# Fitting a nanobody to a phage head-tail adapter protein

How does a binder grip a surface that mixes leucines and a proline with exposed backbone, threonine hydroxyls and charges of both signs? It has to cover the nonpolar groups while finding partners for the polar ones it takes out of water. That is the problem at this site on a phage head-tail adapter protein from Micrococcales.

Target sequence: MLPSLMRQSFTRLRAPLVDDGHDNETQDWSKAQALEISNCLITPGATDEVIANRNGVLIQFTVHAPAGADVQALDRAIYQGVEYEIDGEPERWDTGVLDHTVIYLKKWRG

Starting nanobody: QVQLQESGGGLVQPGGSLRLSCAASGRISSYHLDSWFRQAPGKEREFVATAMWGYGYIFYADSVQGRFTVSRDNAKNTVYLQMNSLKPEDTAVYYCAIIQIYRGGLVPDYWGQGTQVTVSS

Modelled complex:
């Protein structure tokens, strides 16, 4: 456990789902809700294993967030003034020794 | 296994400078943090500085920002902590550490044995 190192934060954005009038649901980013996710270690890049397993997707940052961090795959993140998409589902590590959540941030490509 | 050895500690007057060295031997993963921690008597070990080389990722504890600088000599596999404008509250045993970043863990995998820094009139 390195609590004194886990001092970074990012903003999670979540858009509510709305009905598009055609029996579909879409994200309404005009009503996105922000939540600060604190006590993180945010490092550039990712391990070679992670990069190889993601079919060449460029991970800009790896976030090591507290256990139970309120982040989902369809959320976006703001870190250092830049908006990112989340790649895949957040990984929940319940090892009993250092429970935490791993989140991969990628450039927004639309 | 990786072994770490600190050196460069000593007694210095307030306002003085010291440079600590951390020599590493053994194999280290490519994705890791080279870090410095310190522990004063009766206190918990605290973060001082960390770096991930090749990414320009370096950050410091607030208490040392602007006074301490971390650097690396790749040929010698050695990390340095340059400590300037030293204060009595910087008195501590200083440890270097390597934190390997992987999906299941964030604890330091390797520690040096420490080097004493004493800042006193």
């Amino acid at each position: 456990m390195l609590p004194s190192l886990m001092r970074q934060s990012f903003t999670r954005l979540r858009a509510p789902l709305v009905d598009d009038g055609h029996d579909n649901e879409t994200q309404d980013w005009s009503k996105a809700q922000a939540l600060e996710i604190s006590n993180c270690l945010i490092t550039p890049g990712a391990t070679d294993e992670v990069i190889a397993n993601r079919n060449g997707v460029l991970i800009q940052f790896t976030v090591h967030a507290p256990a139970g961090a309120d982040v989902q795959a369809l959320d976006r993140a703001i870190y250092q003034g830049v908006e990112y998409e989340i790649d895949g589902e957040p990984e929940r590590w319940d090892t009993g020794v250092l429970d935490h959540t791993v989140i991969y941030l990628k450039k927004w490509r639309g | 296994q990786v072994q770490l050895q600190e050196s460069g500690g000593g007694l210095v007057q307030p306002g003085g400078s010291l440079r600590l060295s951390c020599a590493a031997s053994g194999r280290i993963s490519s994705y890791h943090l080279d870090s410095w921690f310190r522990q004063a008597p009766g206190k918990e070990r605290e973060f001082v500085a960390t770096a991930m080389w090749g990414y320009g990722y370096i950050f410091y504890a607030d208490s040392v920002q602007g006074r301490f600088t971390v650097s690396r000599d790749n040929a010698k596999n050695t990390v340095y902590l340059q400590m300037n404008s030293l204060k009595p509250e910087d008195t501590a045993v200083y440890y270097c550490a390597i934190i390997q970043i992987y999906r299941g863990g964030l604890v330091p995998d390797y520690w040096g044995q420490g080097t004493q820094v004493t800042v006193s009139s």

All structures and outcomes here are computed predictions, and none is measured. Each variant is made from the running best and compared with it. Residues are numbered sequentially along each chain, not by an antibody scheme, and belong to the nanobody unless marked as the target's.

## T50R

Problem: Is T50R, in CDR2, a favourable change for binding?

Solution: No, it is predicted to be unfavourable. T50 rests against target L5, and with arginine there the complex cannot be modelled with confidence. A long, charged side chain probably fits poorly beside this leucine. The starting design remains the running best.

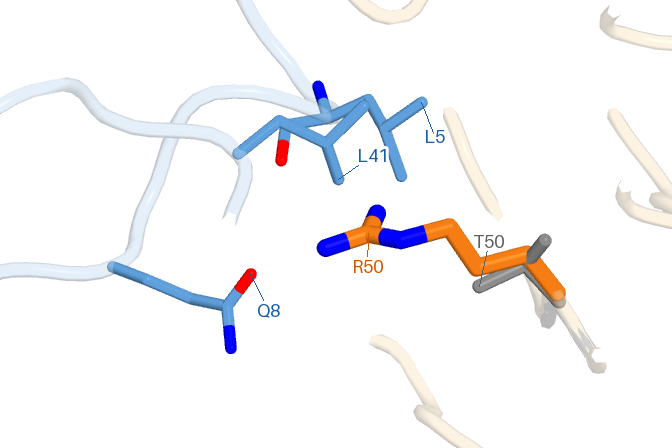
T50R laid onto the earlier pose, with the old side chain gray, the new one orange and target L5, Q8 and L41 blue. In every panel, a dashed line is a polar contact in that particular model; a bond that most other predictions lack is treated as absent in the text.

## Y31F and Y55I

Problem: What is the binding outcome of Y31F in CDR1 with Y55I in CDR2?

Solution: A predicted reduction, so both are dropped. Y31 lies along target P44 through T47 and hydrogen-bonds to target T43 and the backbone of target P44 and G45. Y55 also touches that proline. The variant has no reliable placement. Phenylalanine lacks the hydroxyl for such bonds, a plausible cause, though Y55I may contribute.

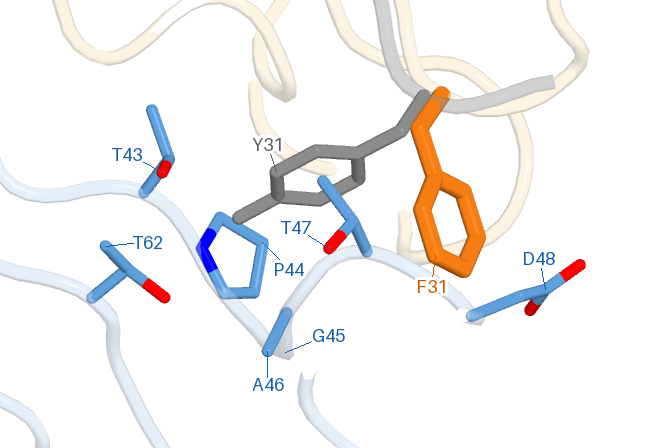
Y31F laid onto the earlier pose, beside target T43 through D48.

## Y57F and L106I

Problem: How would you describe the impact of Y57F in CDR2 with L106I in CDR3?

Solution: Negligible, by prediction. Y57 hydrogen-bonds to target Q8 and the backbone of target I42, and covers target I42 through P44. F57 keeps only the proline contact. Position 106 loses target M6 but retains target H64, while R103 gains contact with target E49. The contacts do not fully explain why the losses cost so little. Neither substitution is kept.

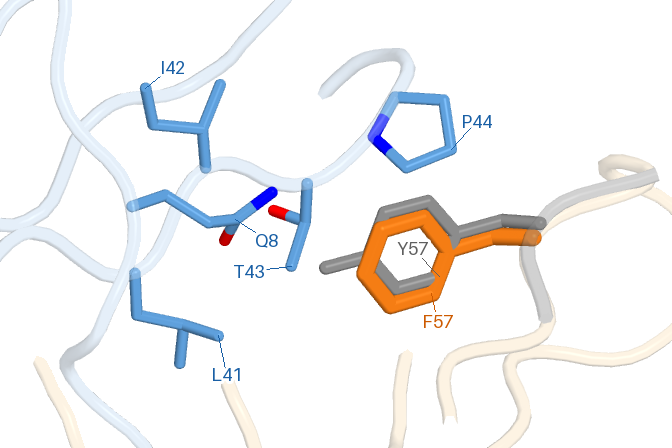
Y57F beside target Q8 and L41 through P44.

## F59M

Problem: Does the CDR2 variant F59M bind more tightly or more loosely than the running best?

Solution: More tightly, in the model. F59 leans on target L5, whereas M59 lies against target Q8. Framework residue F47 also picks up target R7, and I101 picks up target T43. Flexible methionine may let the surfaces settle together better than a rigid ring does. This variant becomes the running best.

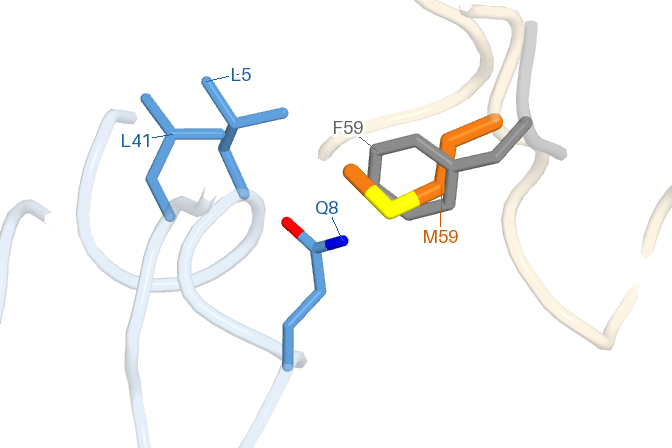
F59M beside target L5, Q8 and L41.

## Y57Q and R103L

Problem: Does Y57Q, together with R103L in CDR3, help or hurt?

Solution: It hurts predicted binding greatly. In the running best, Y57 bridges target Q8 and the target strand around I42, and R103 now rests on target V50. No dependable complex emerges for the variant, which is discarded. Losing the ring, the arginine or both could be responsible.

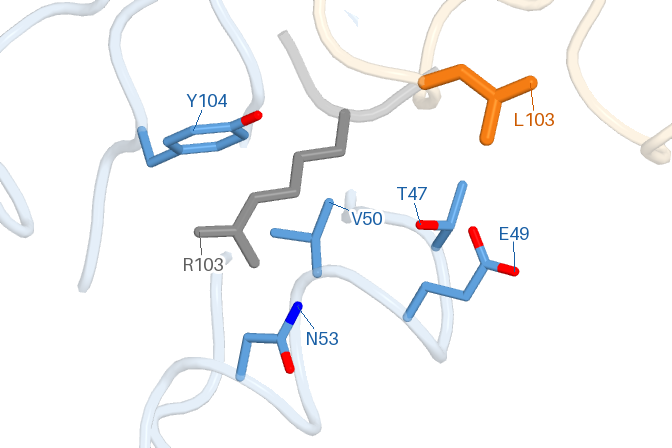
R103L near target T47, E49, V50 and N53.

## Y102W and R103S

Problem: Is Y102W with R103S, both in CDR3, a favourable change?

Solution: No, the prediction is strongly unfavourable. Y102 only grazes target T47, while R103 contacts target V50. The variant enlarges one side chain and shortens the other, and its position on the target becomes uncertain. This second setback on replacing R103 suggests that the arginine matters, though neither variant isolates it. The running best stands.

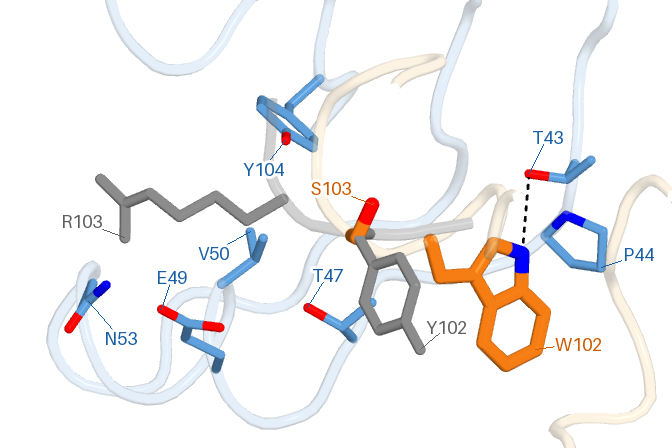
R103S and Y102W near target T47, E49, V50 and Y104.

## L33M and I101V

Problem: What is the binding outcome of L33M in CDR1 with I101V in CDR3?

Solution: A large predicted reduction, and the pair is set aside. L33 sits against target L41 and T43, and I101 meets the same threonine. Both replacements remain hydrophobic, yet the model finds no convincing arrangement. Shape may matter over this strand, but the two effects cannot be separated here.

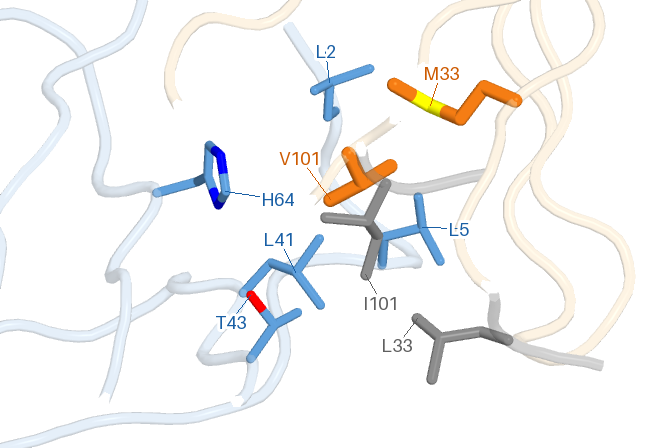
I101V and L33M near target L5, L41, T43 and H64.

## Y31Q and L33M

Problem: How would you describe the impact of Y31Q with L33M?

Solution: Strongly negative, as computed, so neither is kept. Glutamine can form hydrogen bonds, but it has no broad ring to lay along target P44 through T47. Methionine may again disturb the fit against target L41 and T43. With no trustworthy model of the new contacts, both explanations are inferences.

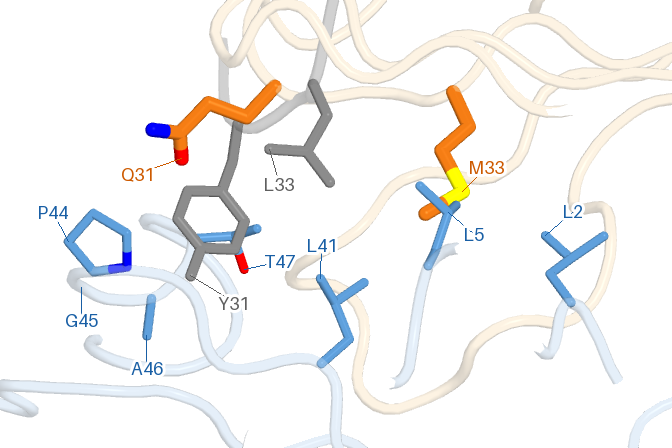
Y31Q and L33M near target L41 and P44 through T47.

## L33S and G104N

Problem: With L33S and the CDR3 substitution G104N, does the nanobody bind more tightly or more loosely?

Solution: Far more loosely, by prediction, and it finds no settled placement. Serine removes most of the nonpolar surface that meets target L41. G104 hydrogen-bonds through its backbone to target W93, and asparagine might reshape that part of the loop. Either could account for the loss. The running best is unchanged.

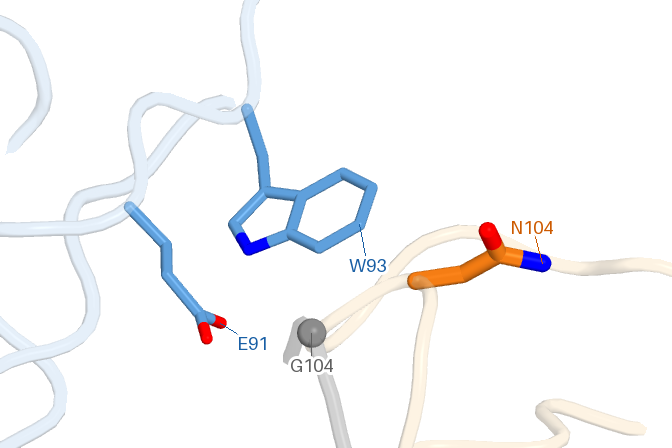
G104N beside target E91 and W93.

## R103K and G104A

Problem: Does R103K with G104A help or hurt?

Solution: It hurts badly in the prediction and is dropped. The original pair touches target V50 and bonds to target W93, while the new pair cannot be located reliably. Lysine preserves the positive charge, so charge alone does not secure this loop. Arginine's flat guanidinium group may be needed, or alanine may fit poorly.

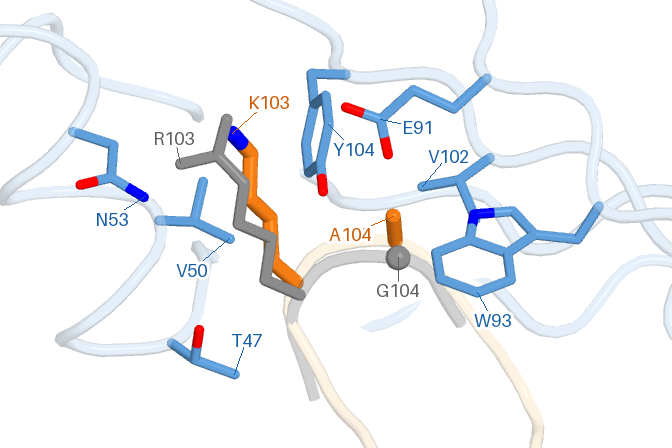
R103K and G104A near target V50, E91 and W93.

## Y31R and L33G

Problem: Is Y31R with L33G a favourable change?

Solution: No, it is computed to be unfavourable and is not carried forward. The nanobody adopts a different pose, in which neither R31 nor G33 holds a lasting contact with the target. Removing both the ring and the leucine probably releases CDR1 from the stretch between target L41 and T47.

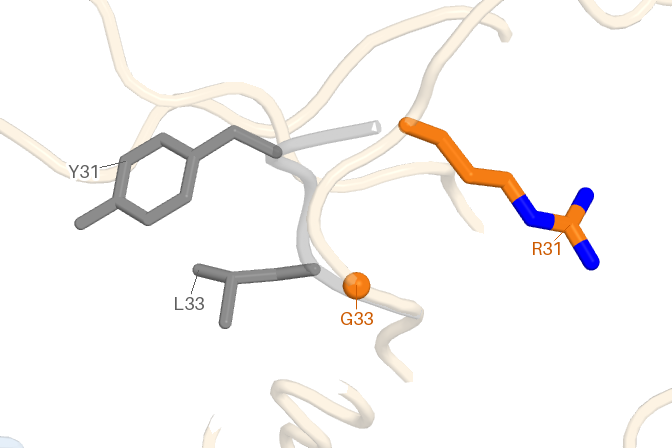
Y31R and L33G, with the old binder laid onto the variant's pose.

## Y31I

Problem: What is the binding outcome of Y31I alone?

Solution: A large predicted reduction, with no well-defined complex. Isoleucine offers neither a hydroxyl for target T43 and the neighbouring backbone nor a flat face for target P44 through T47. This single substitution is the clearest evidence that hydrophobicity alone is insufficient at position 31. Y31 stays.

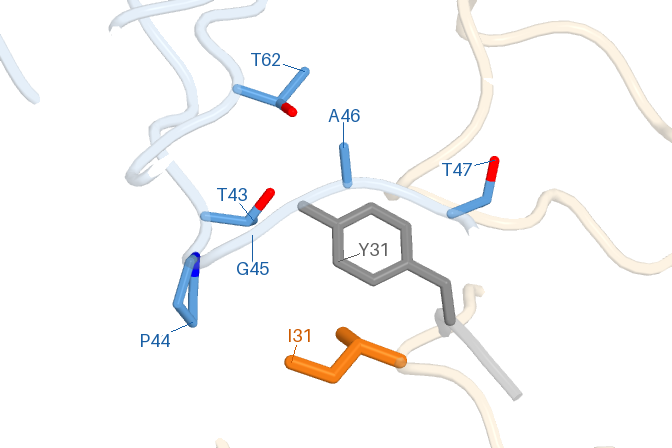
Y31I beside target T43 through T47 and T62.

## I101V and G104Q

Problem: How would you describe the impact of I101V with G104Q?

Solution: Positive, in the model, and both enter the running best. Q104 lies against target W93, replacing glycine's backbone hydrogen bond. V101 trades isoleucine's packing on target T43 for glancing contact with target T43, T47 and H64. The backbone of R103 gains a hydrogen bond to target H100.

Glutamine may be long enough to make use of the tryptophan's broad ring, though neither substitution can take sole credit. Glycine is evidently dispensable at 104, and valine is acceptable at 101 in this setting. That shifts suspicion for their earlier pairings toward the L33 substitutions.

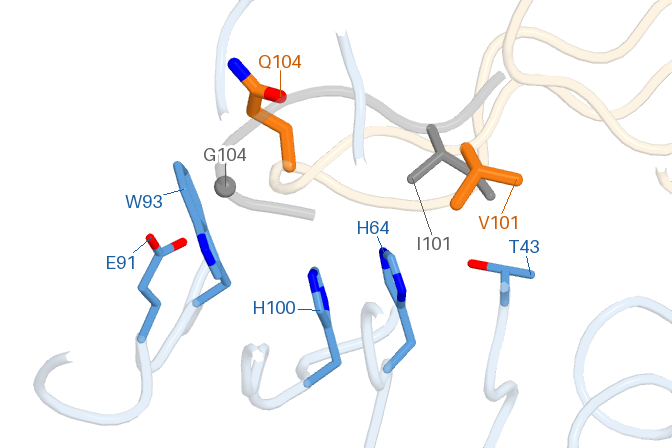
G104Q and I101V near target T43, H64, W93 and H100.

## Y57F

Problem: Does Y57F alone make the nanobody bind more tightly or more loosely than the running best?

Solution: More loosely, by prediction, so the variant is set aside. The hydrogen bonds to target Q8 and the backbone of target I42 disappear, and the ring touches only target P44. The hydroxyl appears useful in this background, perhaps also by holding the ring along the strand.

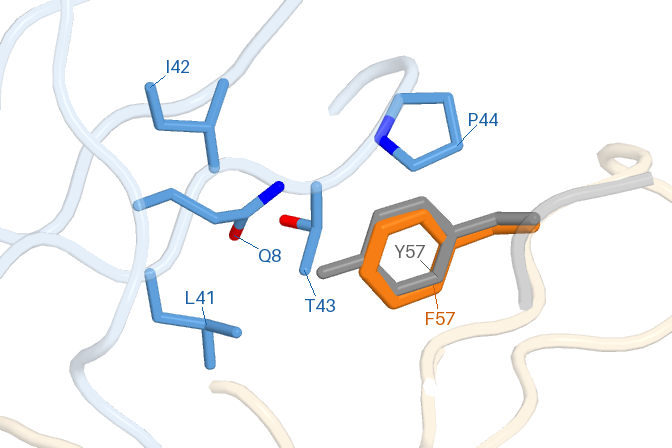
Y57F with target Q8, I42, T43 and P44.

## G105N

Problem: Does G105N, in CDR3, help or hurt?

Solution: Neither, as modelled. G105 brushes target H64 and H100, and N105 brushes only the latter. Y31 gains a hydrogen bond to the backbone of target T43, without a clear overall benefit. Position 105 seems to contribute little with either residue, and glycine is retained.

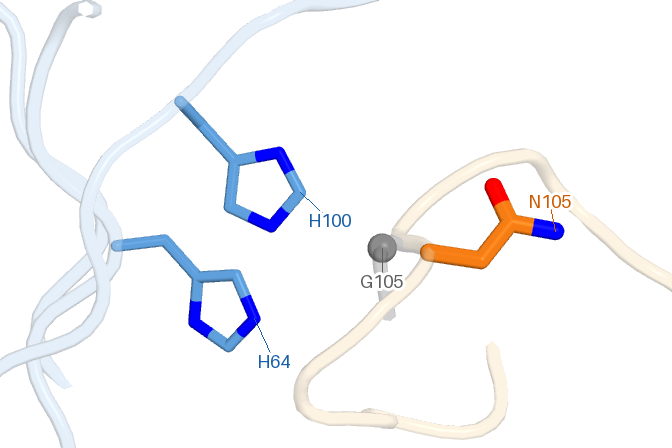
G105N beside target H64 and H100.

## Y57F and Y102R

Problem: Is Y57F with Y102R a favourable change?

Solution: Yes, it is predicted to be favourable, and both are kept. F57 again gives up tyrosine's hydrogen bonds, although it now contacts both target T43 and P44. R102 preserves the backbone hydrogen bond that Y102 makes to target H64 in the running best. L33 loses contact with target T43, and Y55 with target G45.

Because Y57F alone does worse in the same background, the gain points to Y102R, by itself or in combination. The contacts do not explain it, though attraction to the target's acidic residues is a possibility.

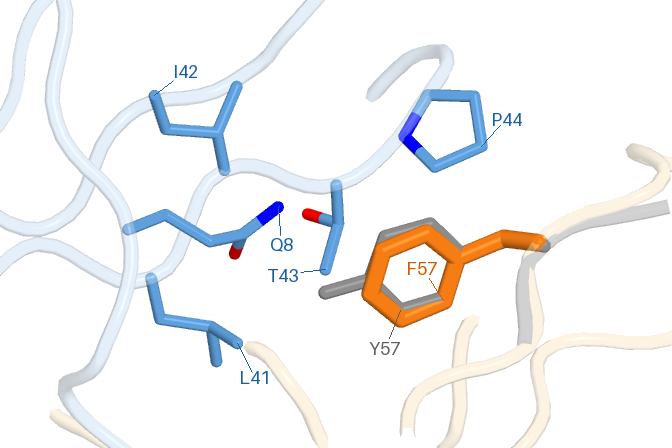
Y57F next to target Q8 and L41 through P44.

## The best design and what the target wants

The overall best carries Y57F, F59M, I101V, Y102R and G104Q. It is predicted to bind far better than the starting nanobody, with moderate confidence in the modelled interface.

Final sequence: QVQLQESGGGLVQPGGSLRLSCAASGRISSYHLDSWFRQAPGKEREFVATAMWGYGFIMYADSVQGRFTVSRDNAKNTVYLQMNSLKPEDTAVYYCAIIQVRRQGLVPDYWGQGTQVTVSS

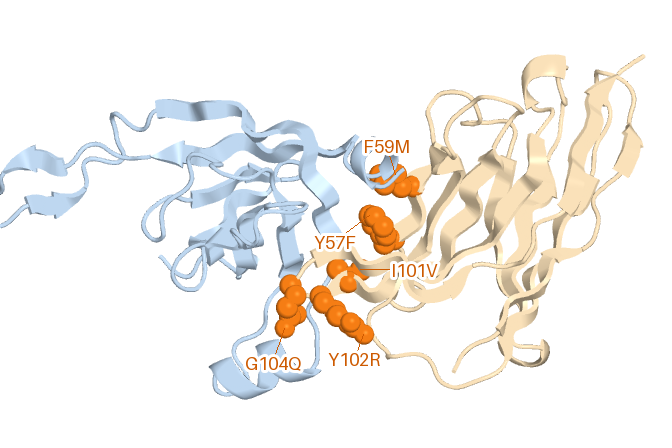
The final complex, with the target pale blue, the binder pale orange and side chains that differ from the start as orange spheres.

The predictions most clearly favour tyrosine at 31, whose ring and hydroxyl suit target T43 through T47. M52, Y55 and an aromatic residue at 57 surround target P44. Nearby, threonine is preferred to arginine at 50, against target L5, and methionine to phenylalanine at 59, against target Q8. The framework adds F47 on target S4, L5 and R7 and a salt bridge from D62 to target R7, both untested by substitution.

In CDR3, the predictions favour valine at 101 paired with glutamine at 104, and arginines at 102 and 103. R103 and Q104 lie against target W93, and R103 forms a salt bridge with target E91 despite the like charge of target R54 close by. The loop's backbone bonds to target H64, W93 and H100.

The predictions argue against non-aromatic residues at 31, arginine at 50 and removing the hydroxyl at 57 on its own. Keeping L33 and R103 is also favoured: every variant replacing either fares worse, although each of those carries a second substitution.